The target was a bacterial restriction endonuclease: MPYKYEIINCQDPYNNSNIKRTYKVIKFTFDNNNPHAPFYYNKAWELAQKVNPHKANDSINKRDKDRLILDTLGGVLSEYGWYFYIKGIFGDIVSFTPFQSASNQIDLLLNNGKKIEVRSSFPRNGIKFALCNERYHFKNICKYDNLYKPNEVDKDFFACVLFETPKADMLESKNIIFYLIGGSTREMMEDENISFKSDLVAEDDLTQEKTTYKVIKLSNALDIEGFEKYMINMGYNKIKSNQKSLKTI

The starting nanobody, numbered sequentially along its chain, was: DVQLVESGGGLVQAGGSLRLSCAASGFTVSSYIMYWGRQAPGKGREWVSGIGTTDGSTAYASSVKGRFTISRDNAKNTLYLQMNNLKPEDTALYYCAKLTLSSGKIIPYWGQGTQVTVSS

This is the structural model for those sequences.
Amino acid sequence: MPYKYEIINCQDPYNNSNIKRTYKVIKFTFDNNNPHAPFYYNKAWELAQKVNPHKANDSINKRDKDRLILDTLGGVLSEYGWYFYIKGIFGDIVSFTPFQSASNQIDLLLNNGKKIEVRSSFPRNGIKFALCNERYHFKNICKYDNLYKPNEVDKDFFACVLFETPKADMLESKNIIFYLIGGSTREMMEDENISFKSDLVAEDDLTQEKTTYKVIKLSNALDIEGFEKYMINMGYNKIKSNQKSLKTI
Amino acid sequence: DVQLVESGGGLVQAGGSLRLSCAASGFTVSSYIMYWGRQAPGKGREWVSGIGTTDGSTAYASSVKGRFTISRDNAKNTLYLQMNNLKPEDTALYYCAKLTLSSGKIIPYWGQGTQVTVSS
Repeated sequence: MPYKYEIINCQDPYNNSNIKRTYKVIKFTFDNNNPHAPFYYNKAWELAQKVNPHKANDSINKRDKDRLILDTLGGVLSEYGWYFYIKGIFGDIVSFTPFQSASNQIDLLLNNGKKIEVRSSFPRNGIKFALCNERYHFKNICKYDNLYKPNEVDKDFFACVLFETPKADMLESKNIIFYLIGGSTREMMEDENISFKSDLVAEDDLTQEKTTYKVIKLSNALDIEGFEKYMINMGYNKIKSNQKSLKTI
Repeated sequence: DVQLVESGGGLVQAGGSLRLSCAASGFTVSSYIMYWGRQAPGKGREWVSGIGTTDGSTAYASSVKGRFTISRDNAKNTLYLQMNNLKPEDTALYYCAKLTLSSGKIIPYWGQGTQVTVSS
């Protein structure tokens, strides 16, 4: 089993002396040396061929193909991370869906019909993960308002993953480290008091097209405890306190 | 040149057994994560079983766990898959694979495969 995880508390780095704030997140460690790891690599490689077959198979654009495969691996690890966490806490009430298209894909489906989108982000330009530090303006990108995908399927929850391991190092390191940092409901993303539109720009390439996202600051998003409350409010029950197995999967 | 040559496939009745071999050349099998995969007609590739590098730890897909055993012979540079209690749903082209994890790349290398057909 290539995944291990632990629940951690992150402190708010802007905490004033009279206010303490913590975020409960789940740190996942994926072991690249585990004999089960090729299952995830093979899924990423095959999915990359389906998402953009011309780009992935274009010999002139080999660099773009390799980058697409790493992006897809990040998505696969993130989706399985949330899947194992939800299944571990609430049981067999979560499933994957077959691939359809980038605009119509539902990452995880709850047995009550609720749809979960999983999104991941990587550190850039040497900026390390700053989960509890809004100075770096990391945001939970929970809803996609993209003019290029007018028929995108509505989702009910936007689950966020933040990678500690840089994309370029994912296959060079013994471990890939990432965090389930919670997320937001569709209703929260529609609340203009806490969500706002932001254009995504390439920090290293100004020629890339802008994509408008609806974002929420990490301080306004649900942490893992908030996600668990969201699930309980929908009528799901936690599996009993013999959850020591949830730390190793 | 890296080469993987699978053998040992064939036609077998349900409940039977087969042992697949994968002769490797151009690299040392124990230095890489090696795995068996399979592809049934009209389906995508399915990871079946993997074996780790120096510690020789093993992993199996849930569909074959308890029936299949992966192993290797480092002296012969050969990977094996012992398949017991075969079922018709095990019918597929079986291939062994070397996975190279280098320079931000996933580079799977696999052989031509060996056909396993399980009759009911």

All structures and effects on binding were predicted by computation, and none was measured.

Step 1 introduced G52F+S103R+P108I, and the variant was predicted to bind far worse than the starting design. In the binder, Gly52 of CDR2 had grazed target Pro35, while in CDR3 Ser103 had made a backbone hydrogen bond to target Glu172 and Pro108 had lacked a stable partner. The variant could not be placed reliably on the target, and no single substitution could be blamed. The starting design remained the current lead.

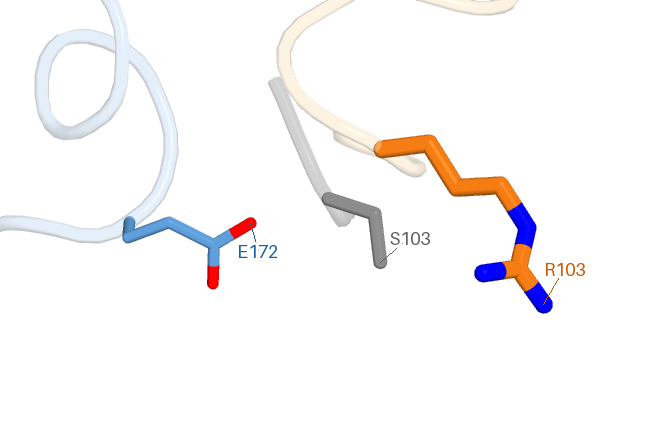
S103R overlaid on the earlier pose, with the old side chain in gray, the new one in orange and target Glu172 in blue. Dashes in these pictures mark polar contacts in a single prediction; the text goes by what most predictions agree on, which may be fewer bonds.

Step 2, L101Y, gave a far poorer predicted binder and was discarded. Leu101 in CDR3 had rested against target Tyr41 and Leu171, whereas with tyrosine no dependable binding mode emerged. This hydrophobic spot probably lacked room for a longer, rigid ring with a polar tip.

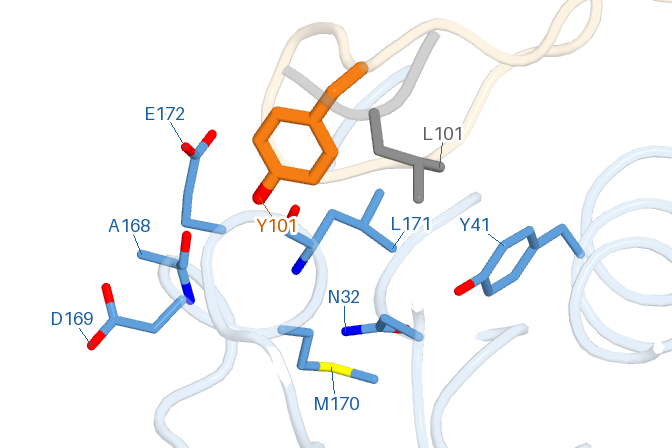
L101Y overlaid on the earlier pose, near target Asn32, Tyr41, Leu171 and Glu172.

With L99F+K105R+I106V in step 3, the design was predicted to bind better and became the current lead. All three substitutions lay in CDR3. Phe99 kept the leucine's contacts with target Pro38 and Tyr41, two rings that plausibly suited an aromatic partner. Val106 retained target Tyr41, Ile69 and Leu171 and added Asp66. Arg105 lost the lysine's salt bridge to target Asp66 and lay against the similarly charged target Lys62. Elsewhere, binder Leu101 reached target Asn32, while backbone hydrogen bonds from binder Arg45 to target Glu46 and from binder Ser103 to target Glu172 disappeared. Improved packing may have outweighed the polar losses, but the individual contributions were not separated.

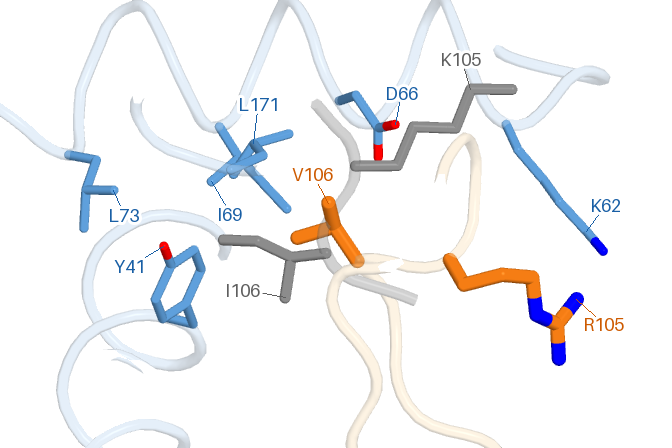
I106V and K105R among target Tyr41, Lys62, Asp66, Ile69 and Leu171.

In step 4, I33Q+T58I+F99M was predicted to be strongly deleterious. Ile33 in CDR1 had contacted target Asn33 and Pro38, Thr58 in CDR2 had brushed target Pro35, and binder Phe99 had covered target Pro38 and Tyr41. No credible complex was obtained afterwards. Changing two hydrophobic partners of Pro38 at once, one to a polar amide and one to a flexible chain, was a possible cause. None of the three was kept.

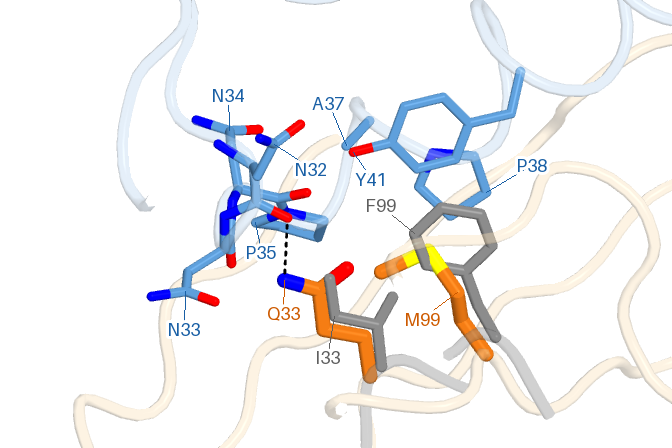
I33Q and F99M beside target Asn33, Pro35, Pro38 and Tyr41.

Step 5 made the single substitution F99V, which was predicted to bind far worse than the current lead. Val99 still touched target Pro38 but no longer reached Tyr41. Other contacts went too: binder Trp47 with target Phe39, binder Leu101 with target Asn32, and binder Val106 with target Ile69. The short side chain appeared to loosen the interface well beyond its own position, and Phe99 stayed.

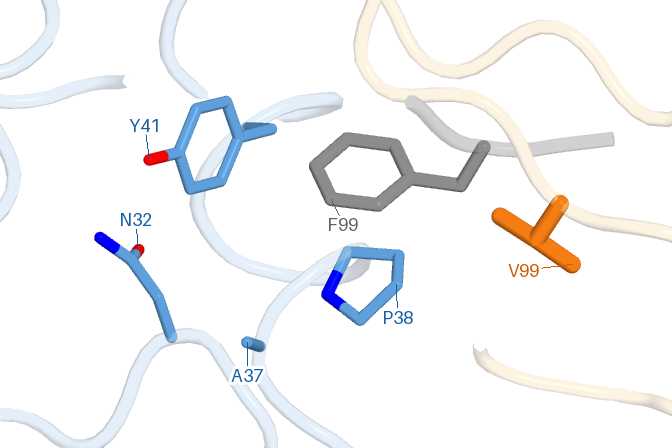
F99V with target Asn32, Ala37, Pro38 and Tyr41.

F99I, in step 6, also produced a far poorer predicted binder and was dropped. The phenylalanine's packing against target Pro38 and Tyr41 gave way to an uncertain placement of the whole nanobody. Since leucine had reached both residues in the starting design, hydrophobicity alone seemed insufficient. Isoleucine and valine both branch next to the backbone, a shape that may have fitted this site badly.

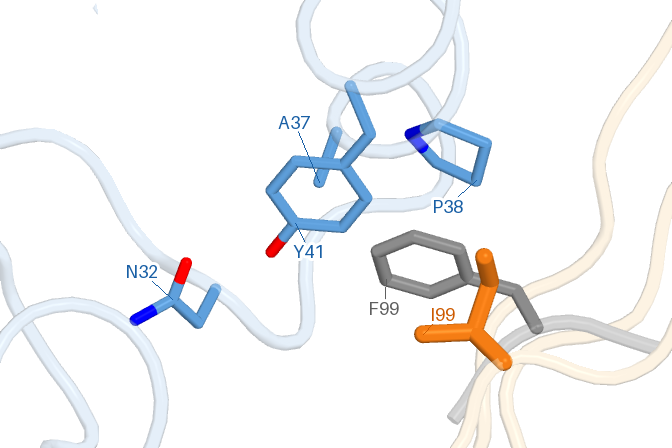
F99I with target Asn32, Ala37, Pro38 and Tyr41.

Step 7 tested I33M, which was predicted to be neutral. Methionine lay against target Asn33 and Pro38 just as isoleucine had, suggesting that this CDR1 position could accept another nonpolar side chain of similar size. The current lead kept Ile33.

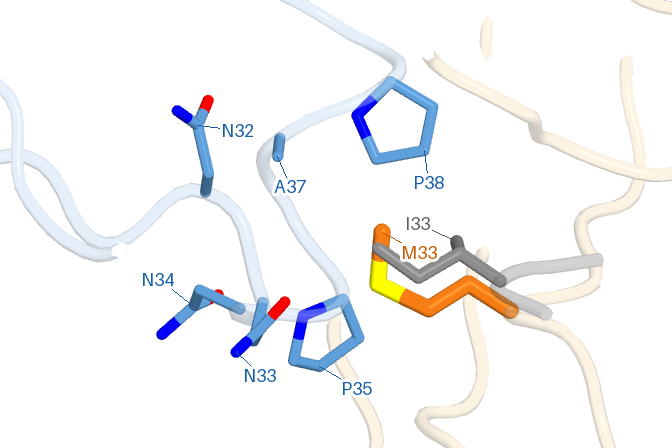
I33M facing the target stretch from Asn32 to Pro38.

After T53A in step 8, the nanobody was a better predicted binder, and the variant became the current lead. Neither threonine nor alanine at this CDR2 position made a lasting contact with the target, so the contacts did not explain the gain. An indirect effect on the shape of the loop was conceivable.

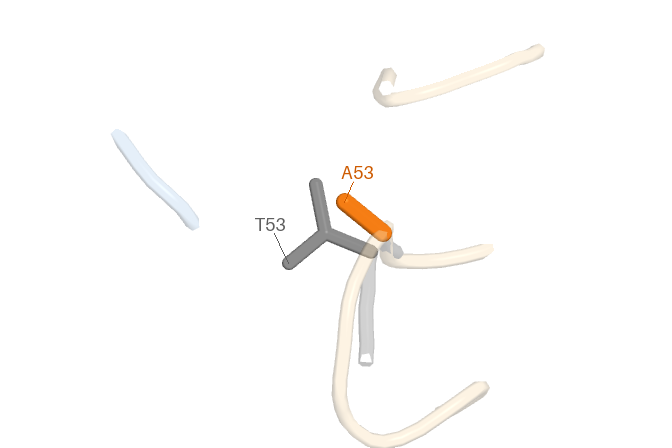
T53A, with no target residue near enough to be shown.

Step 9, S102A, left predicted binding about the same. This CDR3 residue had no consistent target partner before or after, so removing its hydroxyl apparently cost nothing at the interface. The substitution was not carried forward.

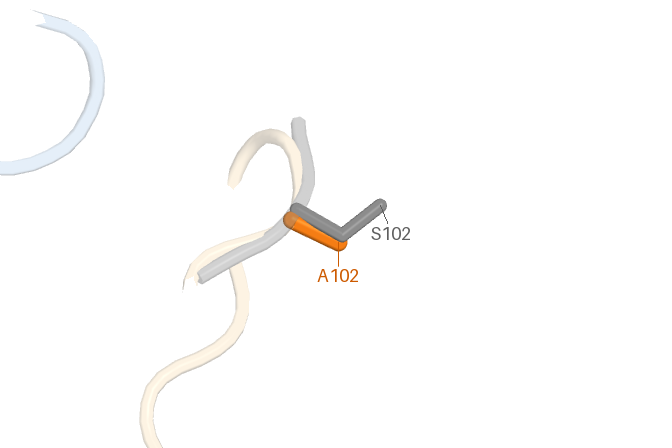
S102A, with no target residue within drawing distance.

In step 10, L101V was predicted to bind about as well as the current lead. Valine preserved the leucine's contacts with target Asn32, Tyr41 and Leu171. Binder Gly104 gained a hydrogen bond between its backbone and that of target Leu171, while binder Tyr35 lost one to target Asn42, changes that may have offset each other. Taken with L101Y, this suggested that position 101 tolerated a smaller aliphatic residue much more readily than a large aromatic one. Leu101 was retained.

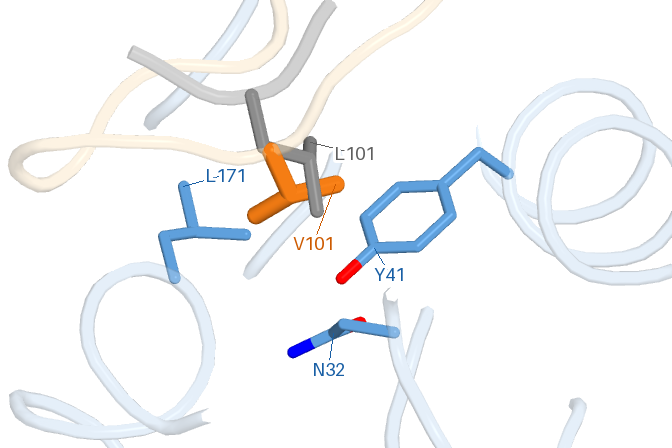
L101V beside target Asn32, Tyr41 and Leu171.

Step 11 brought in G50L, a substitution predicted to be highly deleterious. Gly50 in CDR2 had made only glancing contact with target Pro35, and the leucine variant had no well-defined position on the target. The absence of a side chain probably left space for the target loop to approach, although leucine could also have disturbed the nanobody's own packing. The glycine stayed.

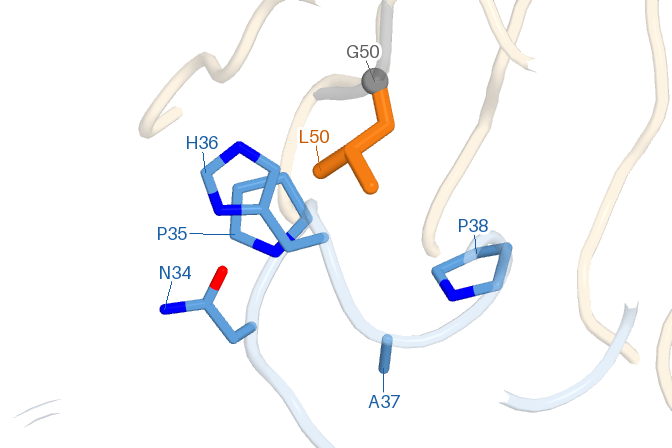
G50L superimposed on the earlier pose, with target Asn34 through Pro38.

The step 12 variant, G52L, was likewise predicted to bind far worse and was set aside. Binder Gly52 had also skimmed target Pro35, and again no trustworthy complex remained with leucine. Bulk seemed unwelcome at both CDR2 glycines. By extension, G52F might have been enough to cause the result of step 1, though it was never tested alone.

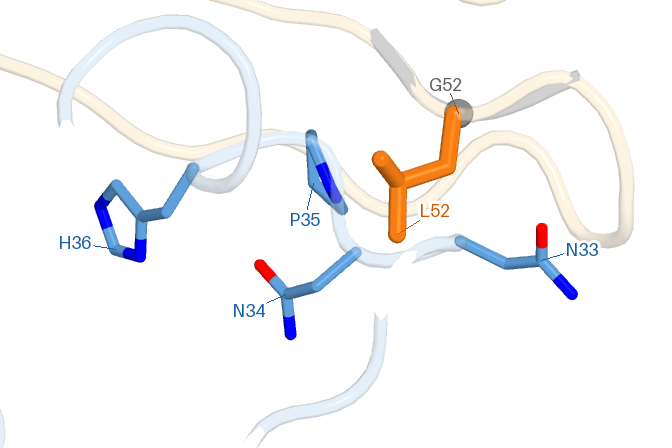
G52L superimposed on the earlier pose, with target Asn33, Asn34, Pro35 and His36.

Step 13 combined I33Y+A59T+R105Q and yielded a much poorer predicted binder. Binder Ile33 had sat against target Asn33 and Pro38, and Ala59 in CDR2 against target Pro35 and His36. Binder Arg105 by then made only faint contact with target Lys62, Asp66 and Leu171. The variant's placement was too uncertain to assign new contacts. Larger residues at 33 and 59 may have crowded the target, but the lost charge at 105 could not be excluded as a cause. The current lead was unchanged.

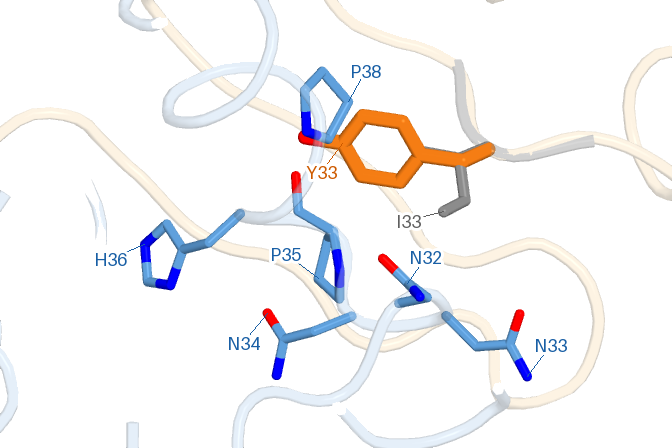
I33Y overlaid on the earlier pose, near target Asn33, Pro35, His36 and Pro38.

For step 14, S57I+T58Y+S103H was predicted to be strongly deleterious and was not adopted. In CDR2, Ile57 leaned on target Pro35 as serine had, and Tyr58 stayed at the fringe of that proline, like threonine before it. Position 103 in CDR3 had no persistent contact as either serine or histidine. These unchanged contacts offered no explanation for so large a drop.

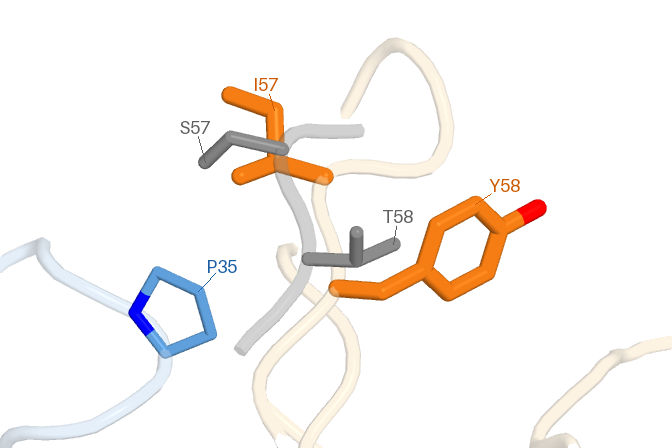
S57I and T58Y next to target Pro35.

Step 15, P108E, was predicted to be beneficial and was carried into the current lead. Pro108 in CDR3 had made no stable contact, and Glu108 only lightly touched target Pro38 and Asn42. The clearer change was nearby, where binder Arg105 gained a salt bridge to target Asp66. Replacing the rigid proline may have let the loop settle so that this pair could form, and there was no direct sign that the glutamate's own charge mattered.

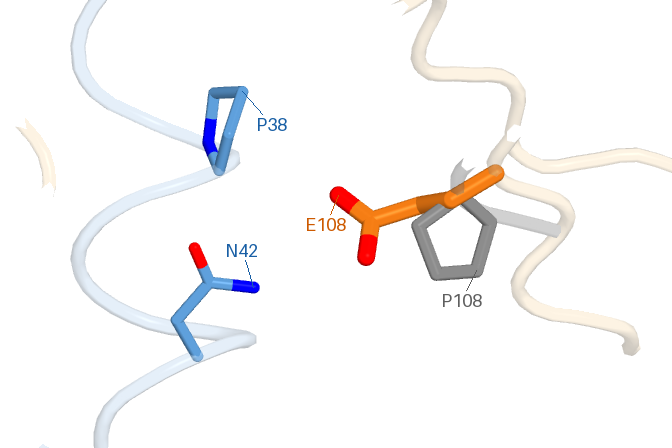
P108E with target Pro38 and Asn42.

With F99V+G104Y+V106H in step 16, the design was predicted to bind far worse, and the current lead stood. Binder Val99 again held target Pro38 but lost Tyr41. Gly104 in CDR3 had lain loosely by target Asp66, Leu171 and Glu172, whereas Tyr104 met target Trp45 and Lys65. Binder His106 contacted target Pro38 and Tyr41, giving up the valine's packing with Ile69 and Leu171 and its backbone hydrogen bond to Asp66. CDR3 thus appeared to have shifted across the target. F99V had already been very damaging alone, so the effects of the other two remained unresolved.

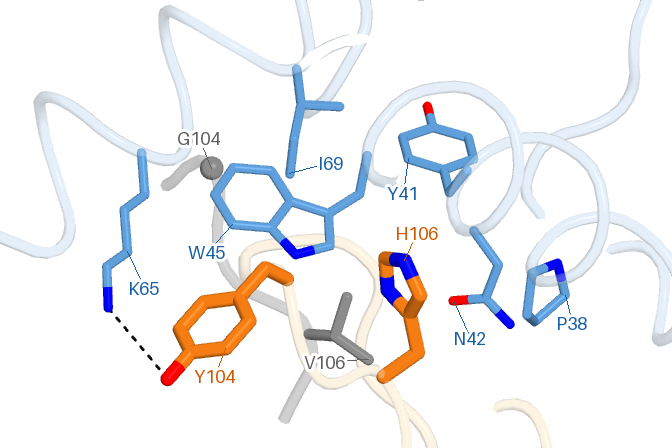
V106H and G104Y, with the earlier binder overlaid on the new pose, among target Pro38, Tyr41, Trp45, Lys65 and Ile69.

The best design overall came from step 15, carried T53A+L99F+K105R+I106V+P108E, and was predicted to bind far better than the start, with a confidently modelled interface: DVQLVESGGGLVQAGGSLRLSCAASGFTVSSYIMYWGRQAPGKGREWVSGIGATDGSTAYASSVKGRFTISRDNAKNTLYLQMNNLKPEDTALYYCAKFTLSSGRVIEYWGQGTQVTVSS

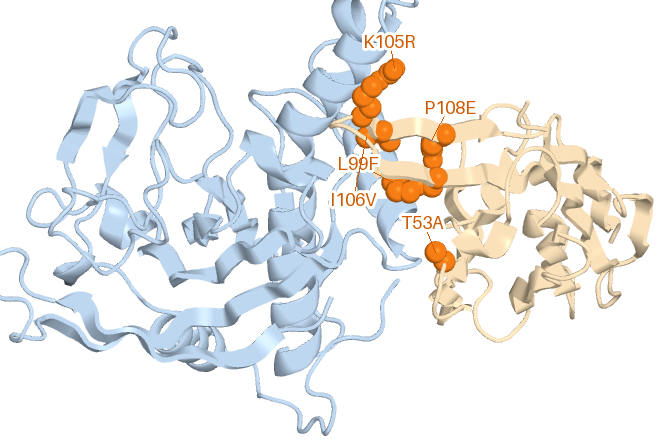
The whole final complex, with the target in pale blue, the binder in pale orange and side chains that differ from the start as orange spheres.

Taken together, the predictions favored a binder that covered target Pro38 and Tyr41 with well-fitted hydrophobic side chains. Binder position 99 did best in designs with phenylalanine, which spanned both. Compact aliphatic residues suited its neighbors: leucine or valine at 101, valine at 106 against target Tyr41, Ile69 and Leu171, and isoleucine or methionine at 33 against target Asn33 and Pro38. Binder Tyr35 and Trp47, never varied, added packing against target Pro38, His36 and Phe39. Target Asp66 supplied the polar anchor, through a salt bridge with binder Arg105 and a backbone hydrogen bond with Val106. Binder Ala53 and Glu108 were also favored, apparently for indirect reasons.

Opposite target Pro35, the predictions favored a CDR2 of small residues, clearly so for Gly50 and Gly52 and more tentatively for Ser57 and Ala59, which were changed only in combinations. They argued against bulk at either glycine, tyrosine at 101, and valine or isoleucine at 99.